Tuning a minibinder against an Acinetobacter DUF4189 protein

The target was a DUF4189 domain-containing protein from Acinetobacter dispersus, possibly just one domain of it: MKKYIKHLIGLVVLLGLSCSVYAEGGCPNGMTPVNNGQNWTCISGGNDTPLQQEQTPLPPPKPTGYWLKTWGAIASDEYTGDAGTITGKSKKQEAETEALKRCSKVGSRNCRILLTYENQCAASAWGSGYMVSVSAPSIEQAESLALKGCSRKSSECKIVYSDCTKPEFIQY

The starting binder was a miniprotein of 71 residues: MVVINVKPVREYVEYDNGRPVTVSEYRATIRYDDRVREYSVRFREYDPNLDGGDGNPPTIMEDLVAEFLRQ

Predicted structure:
């Protein structure tokens, strides 16, 4: 019974905003008033943190839109060397279908998806009938890995394709 | 023909002698002759001024190339 009375006293102190209610007209000693975009409040050590002097934590701006992932794809026919590529599609299958369509030229009956990727970059390196295709977070990573991978098997590697599919910002 | 997909998995902090170091984990899927192999590659991002290296993409590229060529 008396233990619960002590906890009730603690609850009253807790309702007092965790003993942070010392500041009521100005700031207590050792505290600095700051504007938080709505009101002012007191913080400890305002002078001890010169980069935070008079800082006002602004409310985060409301979003003006949202990001959609986009898809890219690479298709190729290994017998004819024909290829099809696409970026910026909102759906994976749309990207794959379009890449296959662009690959499928007269005489190219064996187009296959080599690579499908989202919100990334892709590159293909080719030399002497050897091809390496890479997707990676950056174009530099994709191109470098494609060239280095190709160069292990061929002496005449070059980038024959590189592009990125970037997220699309949709405004409200 | 070889197809490589490199995707980020997670980013976290590890402590190296009390110093916080950002670690980036990537997953690489390598398609080689009808086989698919999956590898995890981890990079610790270091301050170039302290480590003398650059802690950048060339390191990940060398490890991935070496790994796929072991096949």
């Amino acid at each position: 019974m008396k233990k619960y009375i002590k906890h009730l006293i603690g609850l009253v102190v807790l309702l007092g905003l965790s003993c942070s209610v010392y500041a009521e007209g100005g700031c207590p000693n050792g505290m600095t008033p700051v504007n938080n975009g709505q009101n002012w409040t007191c913080i400890s050590g305002g002078n001890d943190t010169p980069l935070q002097q008079e800082q006002t934590p602004l409310p985060p701006p409301k979003p003006t839109g949202y990001w959609l992932k986009t898809w890219g794809a690479i298709a190729s026919d290994e017998y004819t060397g024909d290829a099809g590529t696409i970026t910026g599609k909102s759906k994976k299958q749309e990207a794959e279908t379009e890449a296959l369509k662009r690959c499928s030229k007269v005489g190219s009956r064996n187009c296959r998806i080599l690579l499908t990727y989202e919100n990334q970059c892709a590159a293909s390196a080719w030399g002497s009938g050897y091809m390496v295709s890479v997707s990676a977070p950056s174009i530099e990573q994709a191109e470098s890995l494609a060239l280095k991978g190709c160069s292990r098997k061929s002496s005449e590697c070059k980038i024959v394709y590189s592009d990125c599919t970037k997220p699309e910002f949709i405004q409200y | 023909m070889v197809v490589i997909n490199v995707k980020p998995v997670r980013e976290y902090v590890e402590y190296d002698n009390g110093r916080p170091v950002t670690v980036s984990e990537y997953r690489a899927t390598i398609r080689y002759d009808d086989r698919v192999r999956e590898y995890s590659v981890r990079f610790r991002e270091y301050d170039p001024n302290l480590d003398g290296g650059d802690g950048n993409p060339p390191t990940i590229m060398e490890d991935l190339v070496a790994e796929f060529l072991r096949q």

The site combined a target strand, running through Met131 to Ser135, with a neighbouring helix bearing Leu145, Lys148 and Arg152. The binder's first strand paired with that strand through the backbones of Val2, Ile4 and Val6, while its helix brought Met61, Glu62, Val65 and Leu69 against the target helix. All structures and outcomes here were computed, and no affinity was measured. Each round made replacements in the parent, meaning the best binder so far.

The first round changed valine 2 to serine and leucine 69 to phenylalanine. The predicted effect on affinity was detrimental. Binder Val2 had paired with the backbones of target Met131 and Ser133, and binder Leu69 had rested against target Arg152. The variant could not be placed reliably, so its contacts were unknown. Serine favors strands less than valine does, which may have loosened the pairing, but neither replacement was tested alone.

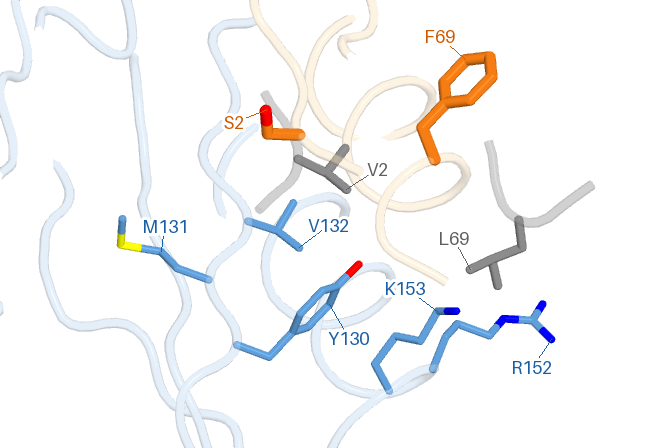
Valine 2 to serine and leucine 69 to phenylalanine, overlaid on the parent's pose near target Met131 and Arg152, with old side chains gray, new ones orange and target residues blue. In every panel, a dashed line is a polar contact in that particular model; the text follows the consensus of the predictions, so the two can differ.

Round two changed valine 2 to glutamate, proline 8 to serine and valine 65 to lysine. This variant was predicted to bind the target worse, and no dependable pose emerged. Besides altering the paired strand, it replaced binder side chains that had touched target Pro137 (Pro8) and Leu145 (Val65). Polar groups are poor partners for such nonpolar surfaces, so any of these changes could have contributed.

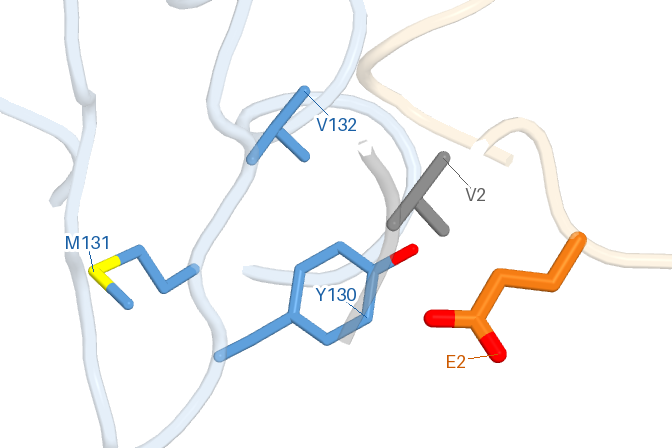
Valine 2 to glutamate on the parent's pose, beside target Tyr130, Met131 and Val132.

Round three changed valine 6 to isoleucine. For this variant, the interface was predicted to bind about as before, and the parent was kept. In a shifted pose, binder Ile6 preserved the backbone hydrogen bonds to target Gln120 and Ser135 and the contact with Ala136, and also reached Leu145. There was evidently room for a larger nonpolar side chain, though the added contact brought no clear gain.

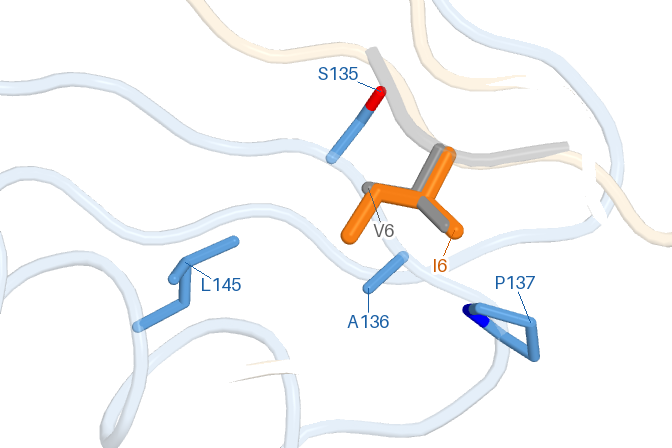
Valine 6 to isoleucine, with target Ser135, Ala136, Pro137 and Leu145.

Round four changed methionine 1 to valine, proline 57 to valine and methionine 61 to glutamate. The model said this weakened the interface, and left the binder's position unresolved. Binder Met1 had touched target Leu114, binder Met61 had covered target Leu145, and binder Pro57 had no consistent partner. A carboxylate facing a leucine was a plausible cost, though not an isolated one.

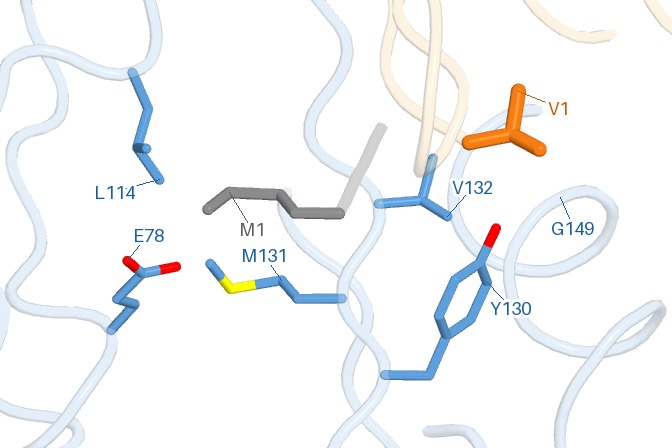
Methionine 1 to valine on the parent's pose, with target Glu78, Leu114 and Met131 among the residues drawn.

Round five changed lysine 7 to arginine and leucine 69 to lysine. The expected effect on affinity was harmful, with no trustworthy pose. Binder Lys7 had only grazed target Gln120, and arginine kept its charge. Lysine at binder position 69, however, would put a positive charge where leucine had met target Arg152, making repulsion a possible explanation.

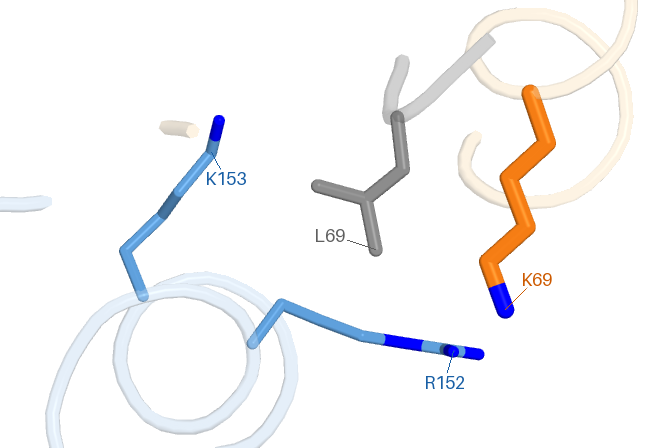
Leucine 69 to lysine on the parent's pose, near target Arg152 and Lys153.

Round six changed methionine 61 to serine. The variant was predicted to bind less well, and its placement was uncertain. As a single replacement, it tied the loss to one position. Binder Met61 had lain against target Leu145, which a short, polar serine could hardly cover. Together with the glutamate in round four, this suggested a need for nonpolar bulk here.

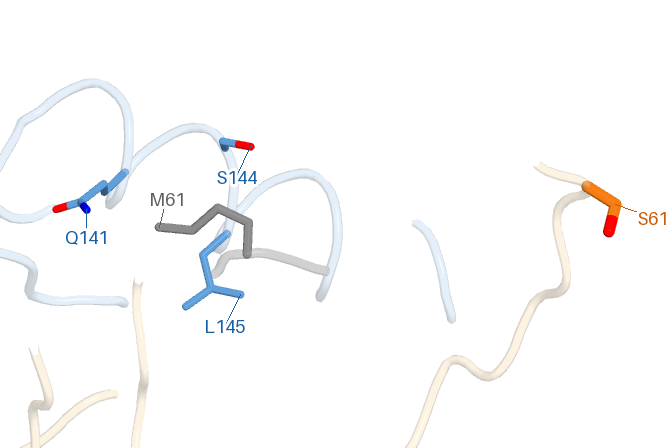
Methionine 61 to serine on the parent's pose, facing target Gln141, Ser144 and Leu145.

Round seven changed asparagine 5 to aspartate and leucine 69 to valine. The modelled interface bound worse and had no well-defined arrangement. Binder Asn5 had hydrogen-bonded to target Ser135, and aspartate can accept such bonds but cannot donate them. Valine is shorter than the binder leucine that had reached target Arg152, and less suited to helices. Either change might have mattered.

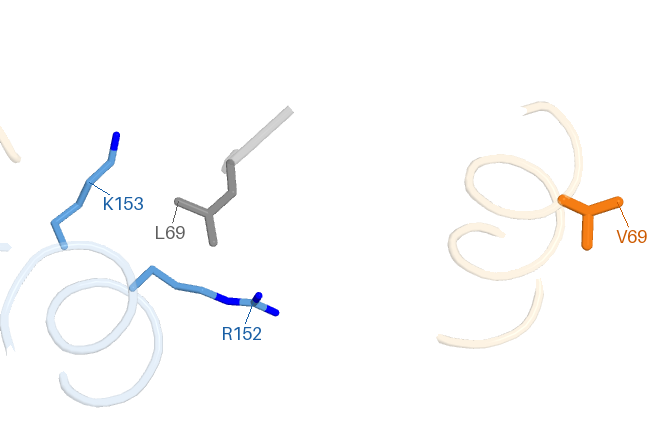
Leucine 69 to valine on the parent's pose, near target Arg152 and Lys153.

Round eight changed proline 48 to phenylalanine and valine 65 to aspartate. The model indicated a weaker interface and could not settle on a pose. Binder Pro48 sat in a loop without lasting target contact, whereas binder Val65 had touched target Leu145. Aspartate there would place charge beside a nonpolar surface and could destabilize the binder's helix, although the loop change was not ruled out.

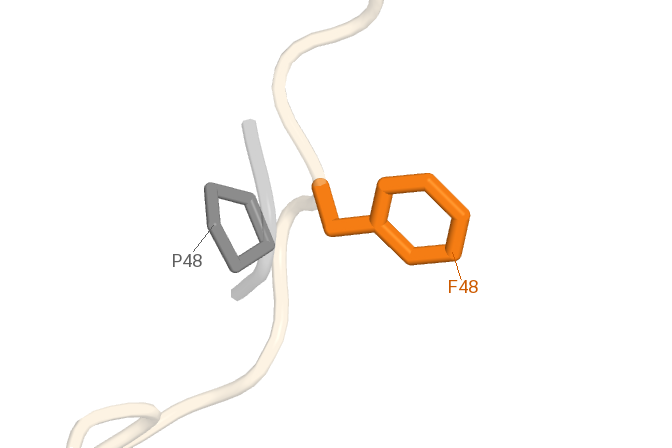
Proline 48 to phenylalanine on the parent's pose, with no target residue near enough to draw.

Round nine changed isoleucine 4 to histidine and valine 6 to leucine. The computed effect on affinity was detrimental, and the new contacts could not be determined. Both positions lay in the binder's paired strand, where Ile4 had bonded to the backbones of target Ser133 and Ser135 and leaned on Val134. Leucine kept position 6 nonpolar, but the more polar histidine ring may have fitted poorly against target Val134.

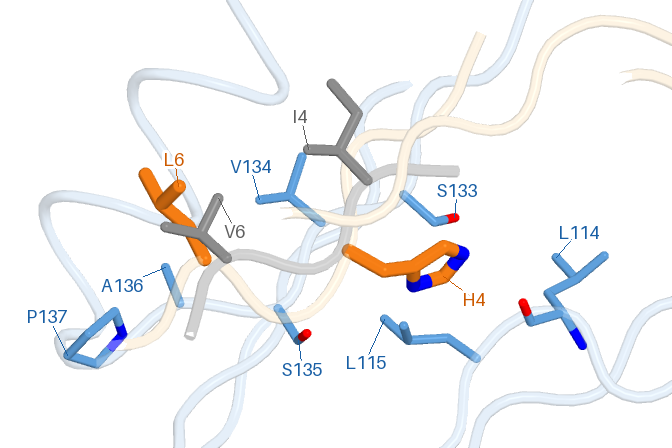
Isoleucine 4 to histidine and valine 6 to leucine on the parent's pose, along target Ser133 to Pro137.

Round ten changed asparagine 5 to glutamine and serine 24 to arginine. This variant was predicted to bind better, and it became the parent. Binder Gln5 kept the hydrogen bond to target Ser135, added one to the backbone of Thr116 and lay against Leu115. As the pose shifted, binder Val6 gained contact with target Pro137 and binder Val3 lost target Leu114. Binder position 24 had no stable target contact before or after, so glutamine's longer reach was the likelier, though unproven, cause.

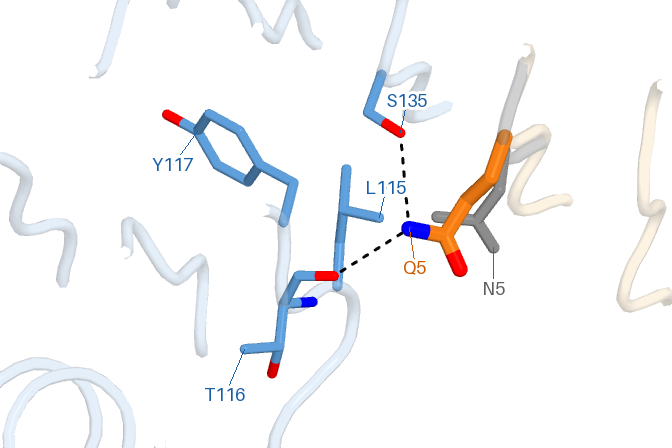
Asparagine 5 to glutamine, with the old binder overlaid on the new pose beside target Leu115, Thr116 and Ser135.

Round eleven changed valine 2 to phenylalanine, glutamate 14 to asparagine and valine 65 to serine. The interface was predicted to bind far worse, with no credible pose. In this parent, binder Val2 both paired with the target strand and nestled against target Val132, where an aromatic ring might have been too bulky. Binder Val65 had only skimmed target Leu145, and binder Glu14 had no regular partner. The individual contributions remained unknown.

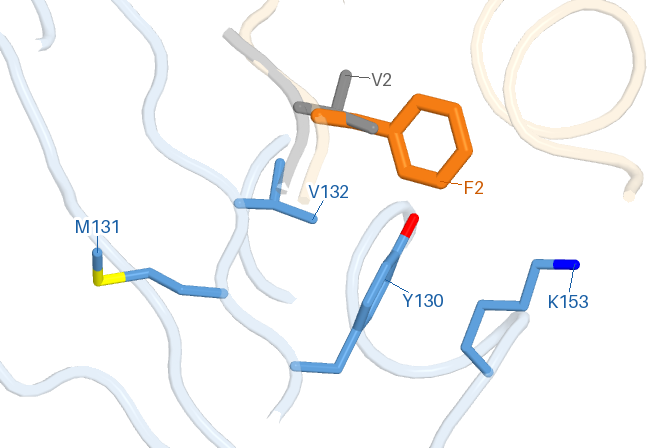
Valine 2 to phenylalanine on the parent's pose, near target Tyr130, Met131, Val132 and Lys153.

Round twelve changed lysine 7 to glutamate and glutamate 14 to threonine. The model left the interface about as strong, so the parent stayed. In a shifted pose, binder Glu7 hydrogen-bonded to target Gln120, which lysine had only brushed, while binder position 14 still made no persistent contact. Exposed hydrogen bonds compete with water, which may explain why this one added little.

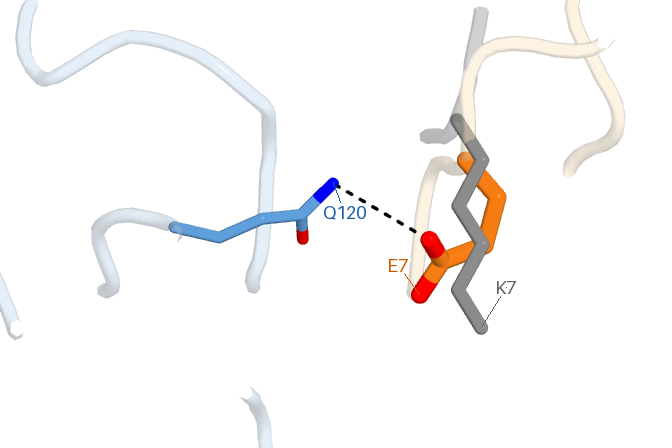
Lysine 7 to glutamate, with the old binder overlaid on the new pose beside target Gln120.

Round thirteen changed valine 21 to arginine, leucine 69 to phenylalanine and arginine 70 to tyrosine. No real effect on affinity was expected, and none was carried forward. Binder Phe69 met target Gly149 and Arg152 as leucine had, so the ring also tried in round one could be accommodated here. Binder Tyr70 exchanged a like-charge approach to target Arg152 for a hydrogen bond and close contact. The pose shifted, binder Ile4 reached target Leu145, and binder position 21 remained unengaged. These favorable-looking contacts did not explain the flat result.

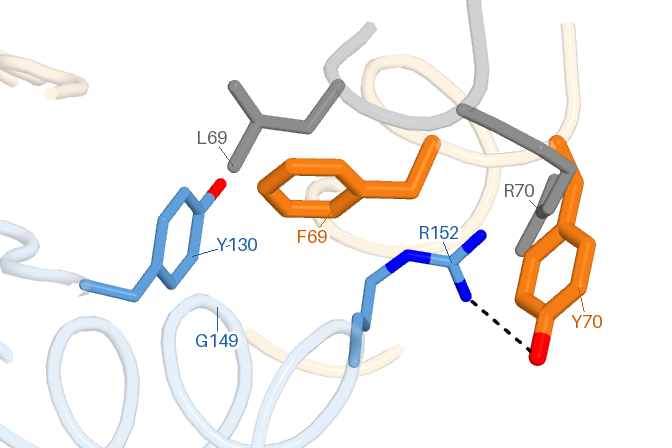
Leucine 69 to phenylalanine and arginine 70 to tyrosine, with target Tyr130, Gly149 and Arg152.

Round fourteen changed proline 58 to asparagine. The variant was predicted to bind more tightly and became the parent. Proline, early in the binder's helix, had made no steady contact, whereas asparagine rested against target Gln141, a compatible polar amide. The pose also moved, restoring binder Val3 to target Leu114 and bringing binder Ile4 to target Leu145. The gain belonged to this replacement, whether through its own contact or the repositioning.

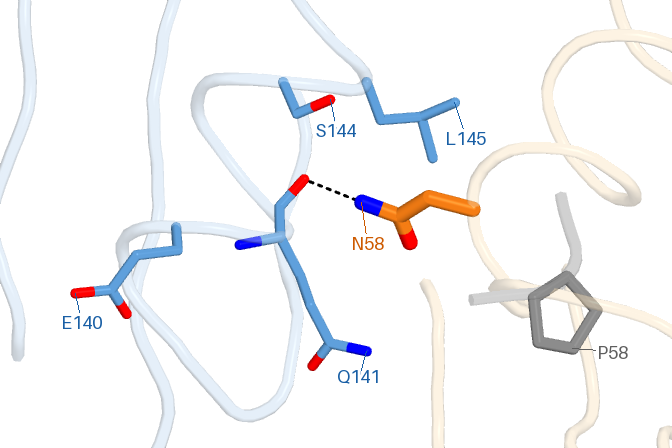
Proline 58 to asparagine, with the old binder overlaid on the new pose near target Glu140, Gln141, Ser144 and Leu145.

Round fifteen changed methionine 1 to phenylalanine. For this variant, the computed interface bound worse. Binder Met1 had lightly touched target Glu78 and Met131, while phenylalanine settled against target Leu114, and binder Ile4 lost target Leu145. The rigid ring may have suited this end less than flexible methionine, but the contacts offered no clear explanation.

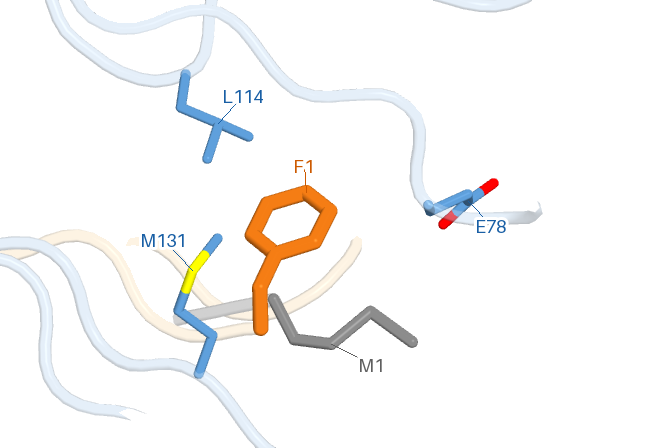
Methionine 1 to phenylalanine, with the old binder overlaid on the new pose beside target Glu78, Leu114 and Met131.

Round sixteen changed valine 6 to leucine, proline 8 to leucine and alanine 28 to leucine. The model predicted a much stronger interface, and all three were kept. Binder Leu6 retained the backbone bonds to target Gln120 and Ser135 and extended its side-chain contacts from Ala136 to Pro137 and Leu145. Binder Leu8 only skirted target Gln120 and Pro137, where proline had sat against Pro137, and binder Leu28 had no steady target contact. Binder Glu62 gained a hydrogen bond to target Ser144 and binder Leu69 met target Gly149, while binder Ile4 lost target Leu145.

Leu6 plausibly filled the space between the target's strand and helix. Yet it had also appeared in the unsuccessful variant of round nine, and isoleucine there had changed little, so it could not take sole credit. The other leucines may have helped the binder's own fold.

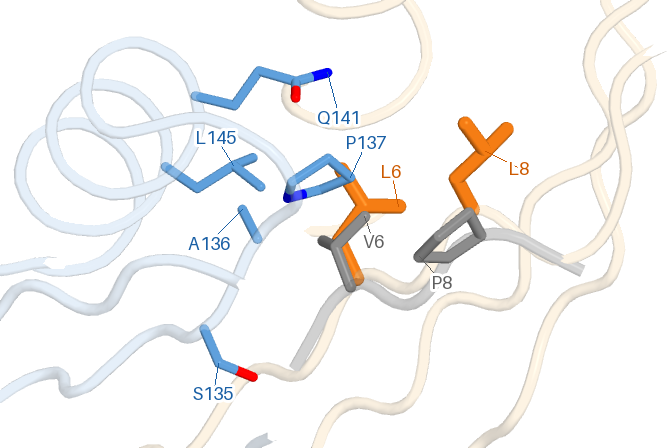
Valine 6 to leucine and proline 8 to leucine, with the old binder overlaid on the new pose near target Ala136, Pro137, Gln141 and Leu145.

That variant was the best overall, with a confidently modelled interface and far better predicted binding than the start. It carried Gln5, Leu6, Leu8, Arg24, Leu28 and Asn58: MVVIQLKLVREYVEYDNGRPVTVREYRLTIRYDDRVREYSVRFREYDPNLDGGDGNPNTIMEDLVAEFLRQ

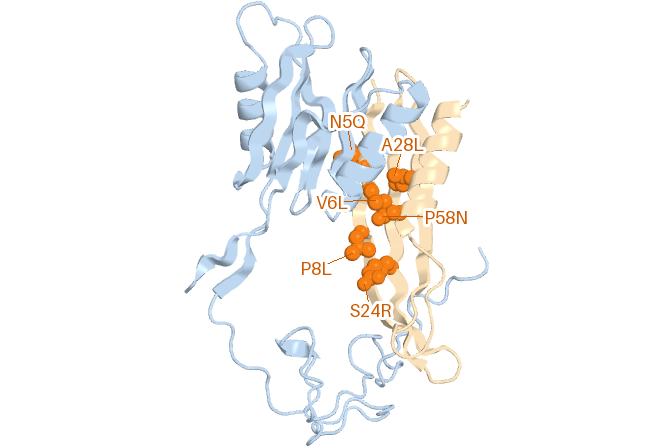
The whole final complex, with the target pale blue, the binder pale orange and side chains that differ from the start as orange spheres.

The predictions favored a binder that paired its strand with target Met131, Ser133 and Ser135 through positions 2, 4 and 6, each carrying an aliphatic side chain: valine against target Val132, isoleucine against Val134 and leucine toward Ala136, Pro137 and Leu145. At binder position 5 they favored a long, neutral amide reaching target Thr116 and Ser135. Along the binder's helix, the preferred design had Asn58 hydrogen-bonding to target Gln141, Met61 covering Leu145, Glu62 beside Ser144 and Lys148, and a large nonpolar residue at 69 against Gly149 and Arg152.

The clearest replacements to avoid were serine at binder position 61 and phenylalanine at position 1, each predicted to weaken binding on its own. Variants with polar or charged residues at binder positions 2, 4 or 65, a ring at 2, aspartate at 5, or lysine or valine at 69 were also disfavored, though always in company with other changes.